Researcher: The target is a DUF3626 domain-containing protein: MSVTLQFHPDWPYAGGLVIESLARDGTYRSQFETGTSNGGLTAHPGGDRWWWESRLFGGRYDEAPAADRPVYGAWNRRRDPYGGAIRFGSAHLRLRAEVLERCTFCFPDSVLEPTDFGGQEMLPHLSAMADASGFDALDECVEAHVHGGVVIERDVEAVVLDPCFRNTSVEAAAADLGCAVEWHPGFRVATDGLDPSYRGQEYVDLARSLGDVLTPDVLGDAARSGDHDPQSVKRVWHYLARFGRSTAAA

The starting minibinder is: MPKTFEEQVEEIKARFLEMSRRGESEEAFRAFFSELNAKAYADVRFVSLLMWLLEDYDSSYRF

This is the structural model for those sequences.
Amino acid sequence: MSVTLQFHPDWPYAGGLVIESLARDGTYRSQFETGTSNGGLTAHPGGDRWWWESRLFGGRYDEAPAADRPVYGAWNRRRDPYGGAIRFGSAHLRLRAEVLERCTFCFPDSVLEPTDFGGQEMLPHLSAMADASGFDALDECVEAHVHGGVVIERDVEAVVLDPCFRNTSVEAAAADLGCAVEWHPGFRVATDGLDPSYRGQEYVDLARSLGDVLTPDVLGDAARSGDHDPQSVKRVWHYLARFGRSTAAA
Amino acid sequence: MPKTFEEQVEEIKARFLEMSRRGESEEAFRAFFSELNAKAYADVRFVSLLMWLLEDYDSSYRF
Repeated sequence: MSVTLQFHPDWPYAGGLVIESLARDGTYRSQFETGTSNGGLTAHPGGDRWWWESRLFGGRYDEAPAADRPVYGAWNRRRDPYGGAIRFGSAHLRLRAEVLERCTFCFPDSVLEPTDFGGQEMLPHLSAMADASGFDALDECVEAHVHGGVVIERDVEAVVLDPCFRNTSVEAAAADLGCAVEWHPGFRVATDGLDPSYRGQEYVDLARSLGDVLTPDVLGDAARSGDHDPQSVKRVWHYLARFGRSTAAA
Repeated sequence: MPKTFEEQVEEIKARFLEMSRRGESEEAFRAFFSELNAKAYADVRFVSLLMWLLEDYDSSYRF
């Protein structure tokens, strides 16, 4: 079992793809360092992410530079080949076991203001809480906080990609990361029959407009097109993540 | 007649959208999410709605 850091490798960031920035920089950055969102930007002094971190970490980072703040991931308690927090991306970095020494964990997600928090000694307890939670499959992750930064060559055992990225610029960028490249079984769901009660009819309609079948590269194309509100693309990703996992991968 | 779960969800969504349209303060949204968090703590069915609205509100907390 390991900590995983989720991401969408082919979504737009810094004038290119997320995975290209990872390869160029050699690091996985904190939300405060990347700080480029709209419609509820909270990763700044006085924002909600700042207050959640102040409360959770006892003020440890209140005066810290953005680059020193923790990186967020998940404890992959089920050894899920798709990663420990698929809500947040189709790909993941699997961290080396040594990184556990500088991690803290909580359940539920820090945005729900958990009281059960600690180091790796807490993982049996937090895993049991998650298993008993009754949360939706996308919401039940044990959150991990990686202190002291993430340097890919130092800290990452493997990058794990969707097979839809074979023979693409995503695979080429992954080869430059300095870790092993692995492949999970893939995300795939037919857009016919998506249940509007899960995220809403408008996102079912958007999904259908993107094609008969969703895969992560179809969503990446939509994210890069500039034709859609980024939050709407995330909602379509929720359908793919929730309903598109291979059942044969048990 | 108490409200159904679906009626409560739609009321919460409508309130969030109205707050967004009016440009309400971060303090107002913090209070809104604190109330919703308490509701989700009492009834796990609201956890997904909470996570969803937080994601709409704060798209910067992940890649």

All structures and outcomes here are predicted, and none is measured.

Binder R30, in helix 2, forms a salt bridge with target D48. Does R30->W make this a better binder in the predictions?

Modeller: No, a worse one. The tryptophan cannot be placed reliably, so its contacts are uncertain. The likely cost is losing the positive charge that pairs with the target's aspartate.

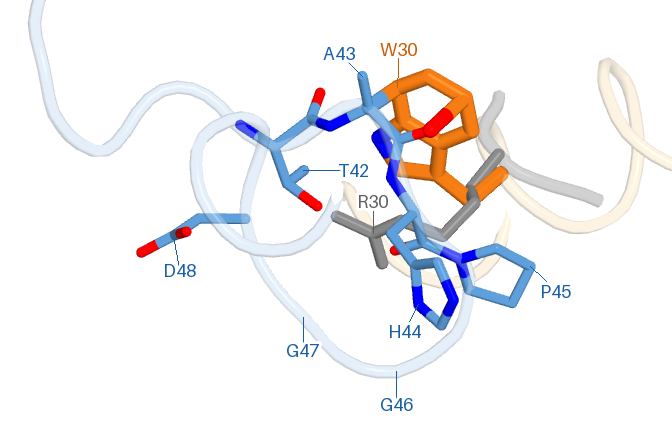
R30->W near target H44 and D48, with the old side chain gray, the new one orange and target residues blue. Only one of the repeated predictions is pictured each time, with dashes for its possible hydrogen bonds; the discussion ignores those that don't recur across predictions.

Researcher: Binder L54, in helix 3, rests against target W52 and V111. In what direction, if any, would L54->W move predicted binding?

Modeller: Sharply upward, and this mutant becomes the parent sequence. The tryptophan keeps those contacts and also reaches target T42 and D48, so its broad ring probably fills space that leucine leaves empty. Elsewhere, binder S48 gains a hydrogen bond to target D139.

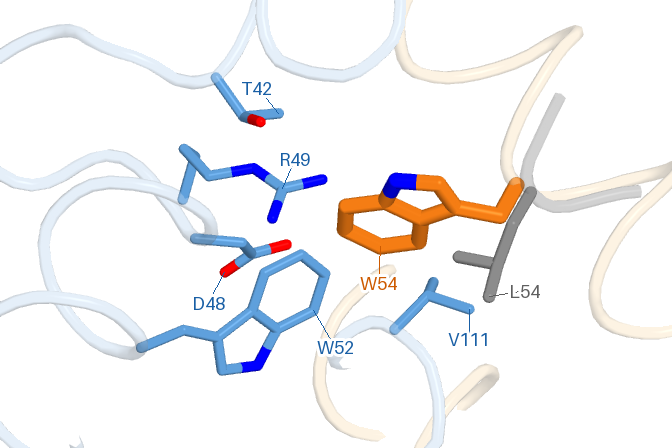
L54->W with target T42, D48, W52 and V111.

Researcher: Binder V47, also in helix 3, sits against target F135 and D139. Does V47->M reduce the modelled hold on the target?

Modeller: Yes, greatly. The methionine's position is uncertain, so contacts cannot explain the drop. A long side chain may simply not fit where compact valine does.

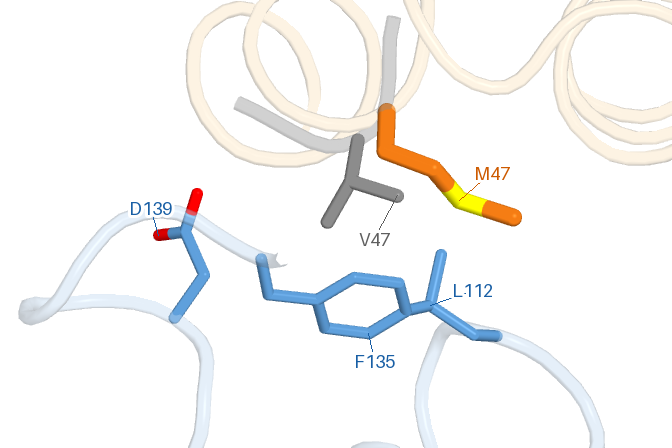
V47->M with target L112, F135 and D139.

Researcher: Binder E55, in helix 3, forms salt bridges with target R87 and R235. Does predicted binding survive E55->Q intact?

Modeller: No, it weakens severely. Glutamine lies against target K234, and the salt bridges are gone. Since the side chain is nearly the same size, the negative charge is probably what matters beside these arginines.

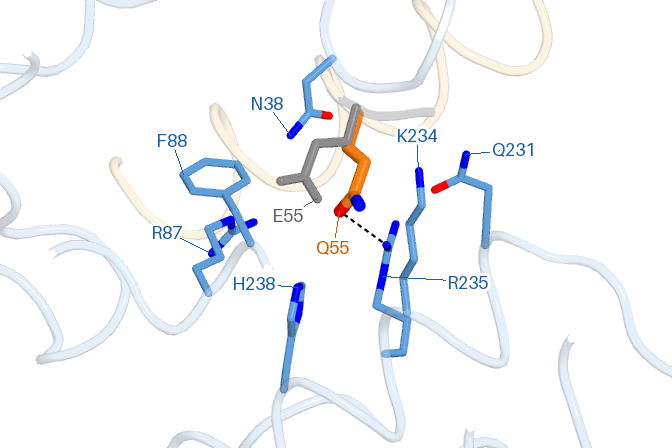
E55->Q with target R87, K234 and R235.

Researcher: Binder D58, at the end of helix 3, hydrogen-bonds to the target backbone at G39, L41 and T42, and to the T42 side chain. Is the target expected to be bound less tightly after D58->T?

Modeller: Yes, less tightly. Threonine only grazes target N38, and binder W54 loses contact with target W52. A lone hydroxyl apparently cannot replace the carboxylate in gripping this target loop.

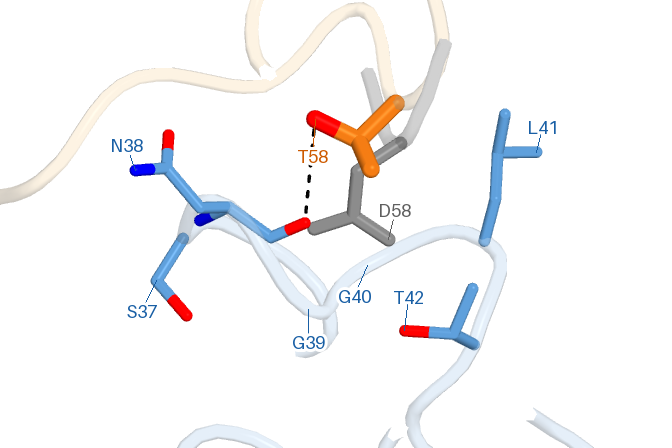
D58->T with target N38, G39, L41 and T42.

Researcher: Binder S48, in helix 3, hydrogen-bonds to target D139. Does S48->N give a better predicted binder?

Modeller: No, a far worse one. Asparagine bonds to target R199 instead. Binder R62 gains salt bridges with target D109 and E143, but they do not rescue the mutant. Serine's short hydroxyl probably suits the spacing to target D139 better than a longer amide.

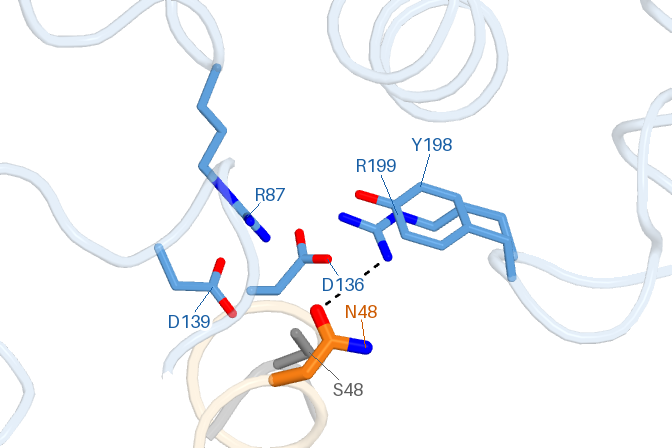
S48->N with target D139 and R199.

Researcher: Back at binder D58, which bonds to the target loop from G39 to T42, which way, if any, would D58->N move computed binding?

Modeller: Downward. Asparagine still touches target G39 and hydrogen-bonds to target T42, but the bonds to the backbone disappear. Aspartate accepts hydrogen bonds at both oxygens, which likely suits backbone NH groups better than a neutral amide of similar shape.

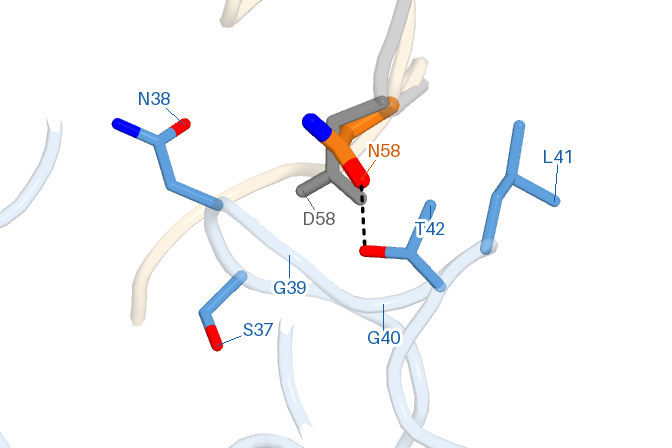
D58->N with target G39, L41 and T42.

Researcher: Binder V44, in helix 3, leans on target F135. Does V44->D reduce the predicted hold?

Modeller: Yes, the hold is much reduced. Aspartate still meets target F135, but binder V47 and S48 both lose target D139. A charge is probably costly against the aromatic ring, and a negative one may also be repelled by nearby target aspartates.

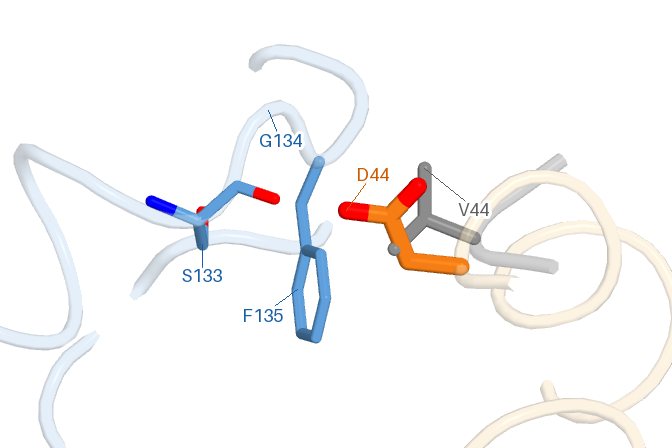
V44->D with target S133, G134 and F135.

Researcher: With the same valine against target F135, does modelled binding survive V44->R intact?

Modeller: No, it weakens. Arginine keeps that contact, while binder W54 loses target W52. Both charges fare worse than valine, suggesting a preference for a nonpolar side chain. Arginine's long hydrocarbon stem may explain its smaller penalty.

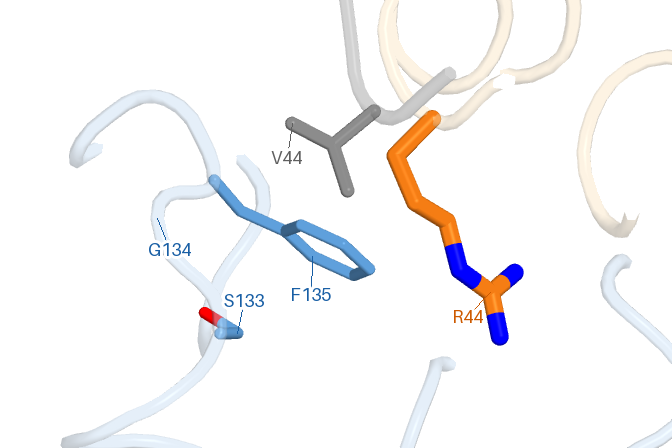
V44->R with target S133, G134 and F135.

Researcher: Binder V47 touches target F135 and D139. Is the target predicted to be bound less tightly after V47->I?

Modeller: Yes, far less tightly. Isoleucine retains those neighbours and adds target L112, so the contacts alone do not explain the result. The site may be so snug that even one extra carbon disturbs how the helix sits.

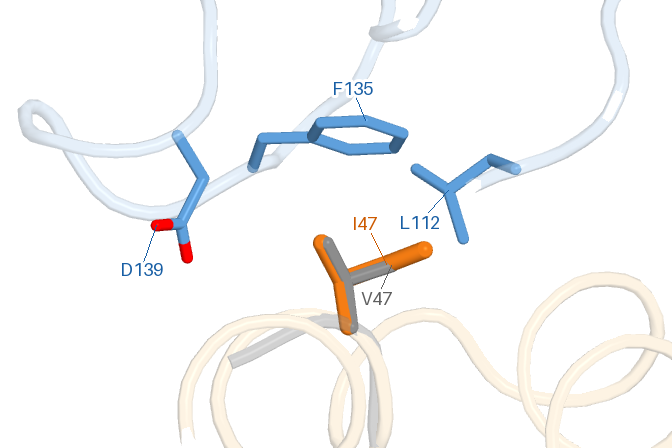
V47->I with target L112, F135 and D139.

Researcher: Binder W54 lies against target T42, D48, W52 and V111. Does W54->Y make a better binder in the predictions?

Modeller: No, it's about the same, and the parent sequence keeps tryptophan. Tyrosine covers target D48, W52 and V111 and hydrogen-bonds to target T42 and D48. Either large aromatic ring seems able to span this surface.

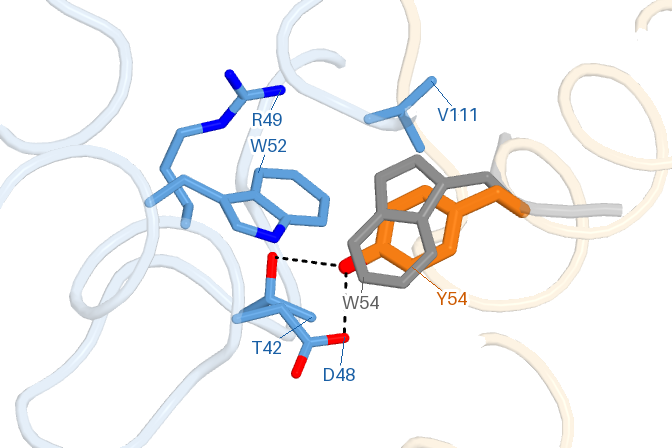
W54->Y with target T42, D48, W52 and V111.

Researcher: Binder D58 holds the target backbone at G39, L41 and T42. In what direction, if any, would D58->H move predicted binding?

Modeller: Downward. Histidine touches target T42 and hydrogen-bonds to target D48. The binder shifts, and its W54 loses both of those residues. As with threonine and asparagine, the backbone hydrogen bonds vanish, which is plausibly the shared cause.

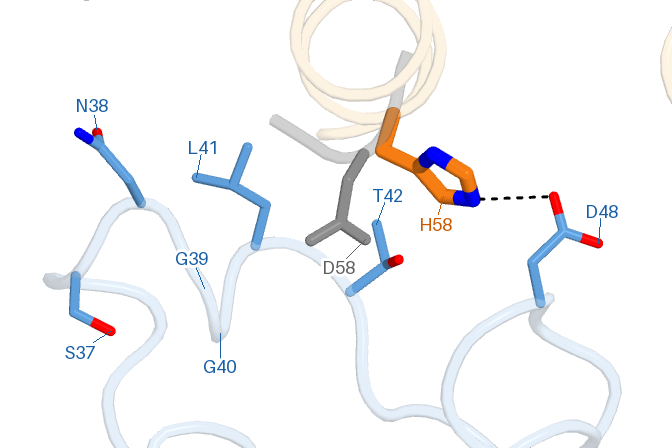
D58->H with target G39, L41, T42 and D48.

Researcher: The binder's own W52, in helix 3, rests against target R199, Y203 and R235, with its backbone hydrogen-bonded to that same R235. Does W52->D reduce the modelled hold?

Modeller: No, the hold becomes firmer, and the edit joins L54->W in the parent sequence. Aspartate forms salt bridges with target R87, R199 and R235, although binder E55 gives up its bridge to target R235. This arginine cluster appears to favor an opposite charge over a bulky ring.

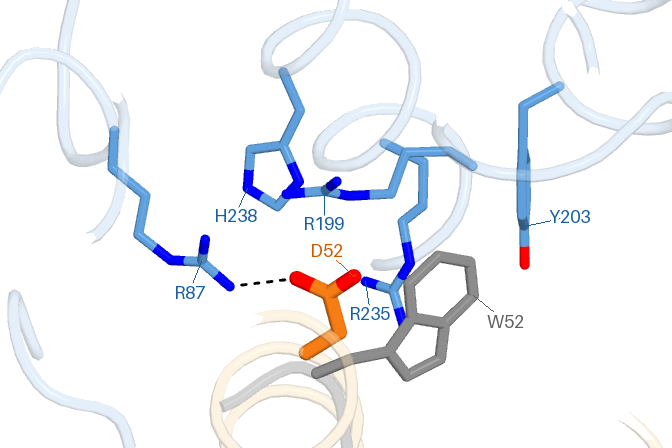
Binder W52->D with target R87, R199, Y203 and R235.

Researcher: In this parent sequence, binder V47 still touches target F135 and D139. Does computed binding survive V47->F intact?

Modeller: No, it weakens greatly. Phenylalanine meets target L112 and F135 but not D139. Binder M51 also loses target D139, and binder D58 loses hydrogen bonds to the target backbone. Methionine, isoleucine and phenylalanine are all larger than valine, so crowding is a reasonable inference.

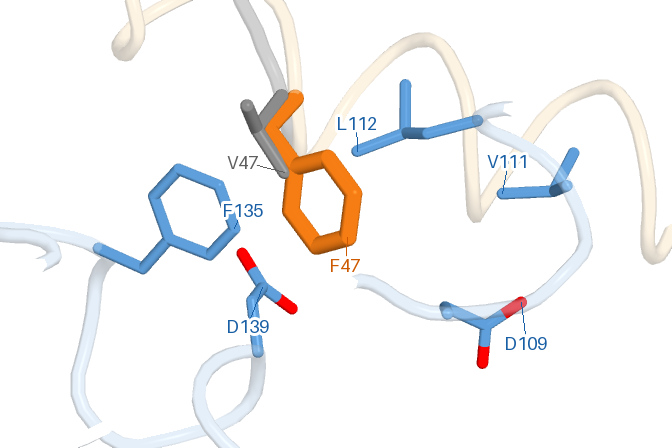
V47->F with target L112, F135 and D139.

Researcher: Binder M51, in helix 3, nestles among target R87, D109 and D139. Is the target expected to be bound less tightly after M51->S?

Modeller: Yes, less tightly. Serine makes only glancing contact with target R87, V111 and D139. Although the surroundings are charged, they seem to need methionine's reach, and a small polar residue probably leaves a gap.

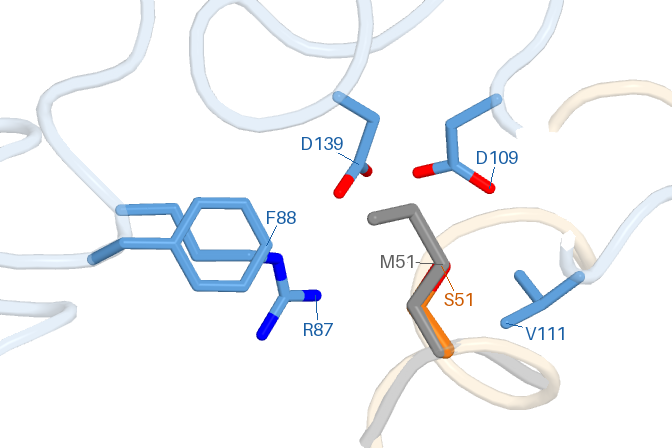
M51->S with target R87, D109, V111 and D139.

Researcher: Binder N37, in helix 2, touches target L112. Does N37->R make this a better predicted binder?

Modeller: Yes, it does, and the parent sequence takes the edit. Arginine stays against target L112, hydrogen-bonds to the backbone of target V111 and forms a salt bridge with target E113. Its length and positive charge likely let it engage partners that asparagine misses.

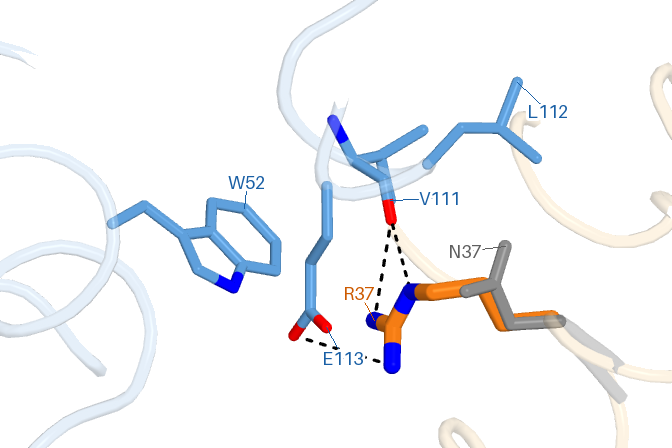
N37->R with target V111, L112 and E113.

Researcher: Binder S60, in the loop after helix 3, just brushes target L41. Which way, if any, would S60->Q move modelled binding?

Modeller: Neither way; it stays about level, and the parent sequence keeps serine. Glutamine finds no lasting partner on the target, so this position probably contributes little with either residue.

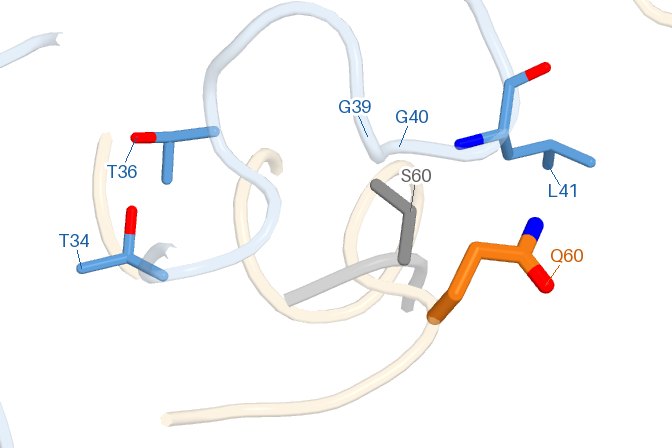
S60->Q with target G39, G40 and L41.

Researcher: Which design is best overall?

Modeller: The one carrying N37->R, W52->D and L54->W. It is predicted to bind far better than the starting design, with a confidently modelled interface. Its sequence is: MPKTFEEQVEEIKARFLEMSRRGESEEAFRAFFSELRAKAYADVRFVSLLMDLWEDYDSSYRF

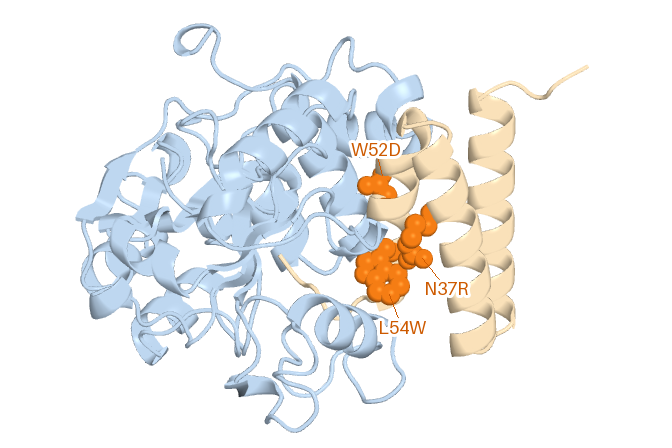
The final complex, with the target pale blue, the binder pale orange and binder R37, D52 and W54 as orange spheres.

Researcher: What does this target want from a binder?

Modeller: The predictions favor an interface carried mainly by binder helix 3. Position 54 suits a large aromatic, tryptophan or tyrosine, against target T42, D48, W52 and V111. Acidic residues at binder 52 and 55 complement the target's cluster of R87, R199 and R235, while aspartate at binder 58 grips the target loop around T42.

Around target F135 and D139, the predictions favor a close fit: nonpolar valine at binder 44, compact valine at 47, serine at 48 and the longer methionine at 51. On binder helix 2, they favor arginines at 30 and 37, paired with target D48 and E113 respectively.

The changes to avoid in the binder are a charge at 44, extra bulk at 47 or 48, a small side chain at 51, and loss of the charge at 30, 55 or 58. Even edits as mild as valine to isoleucine or glutamate to glutamine can carry a large predicted cost here.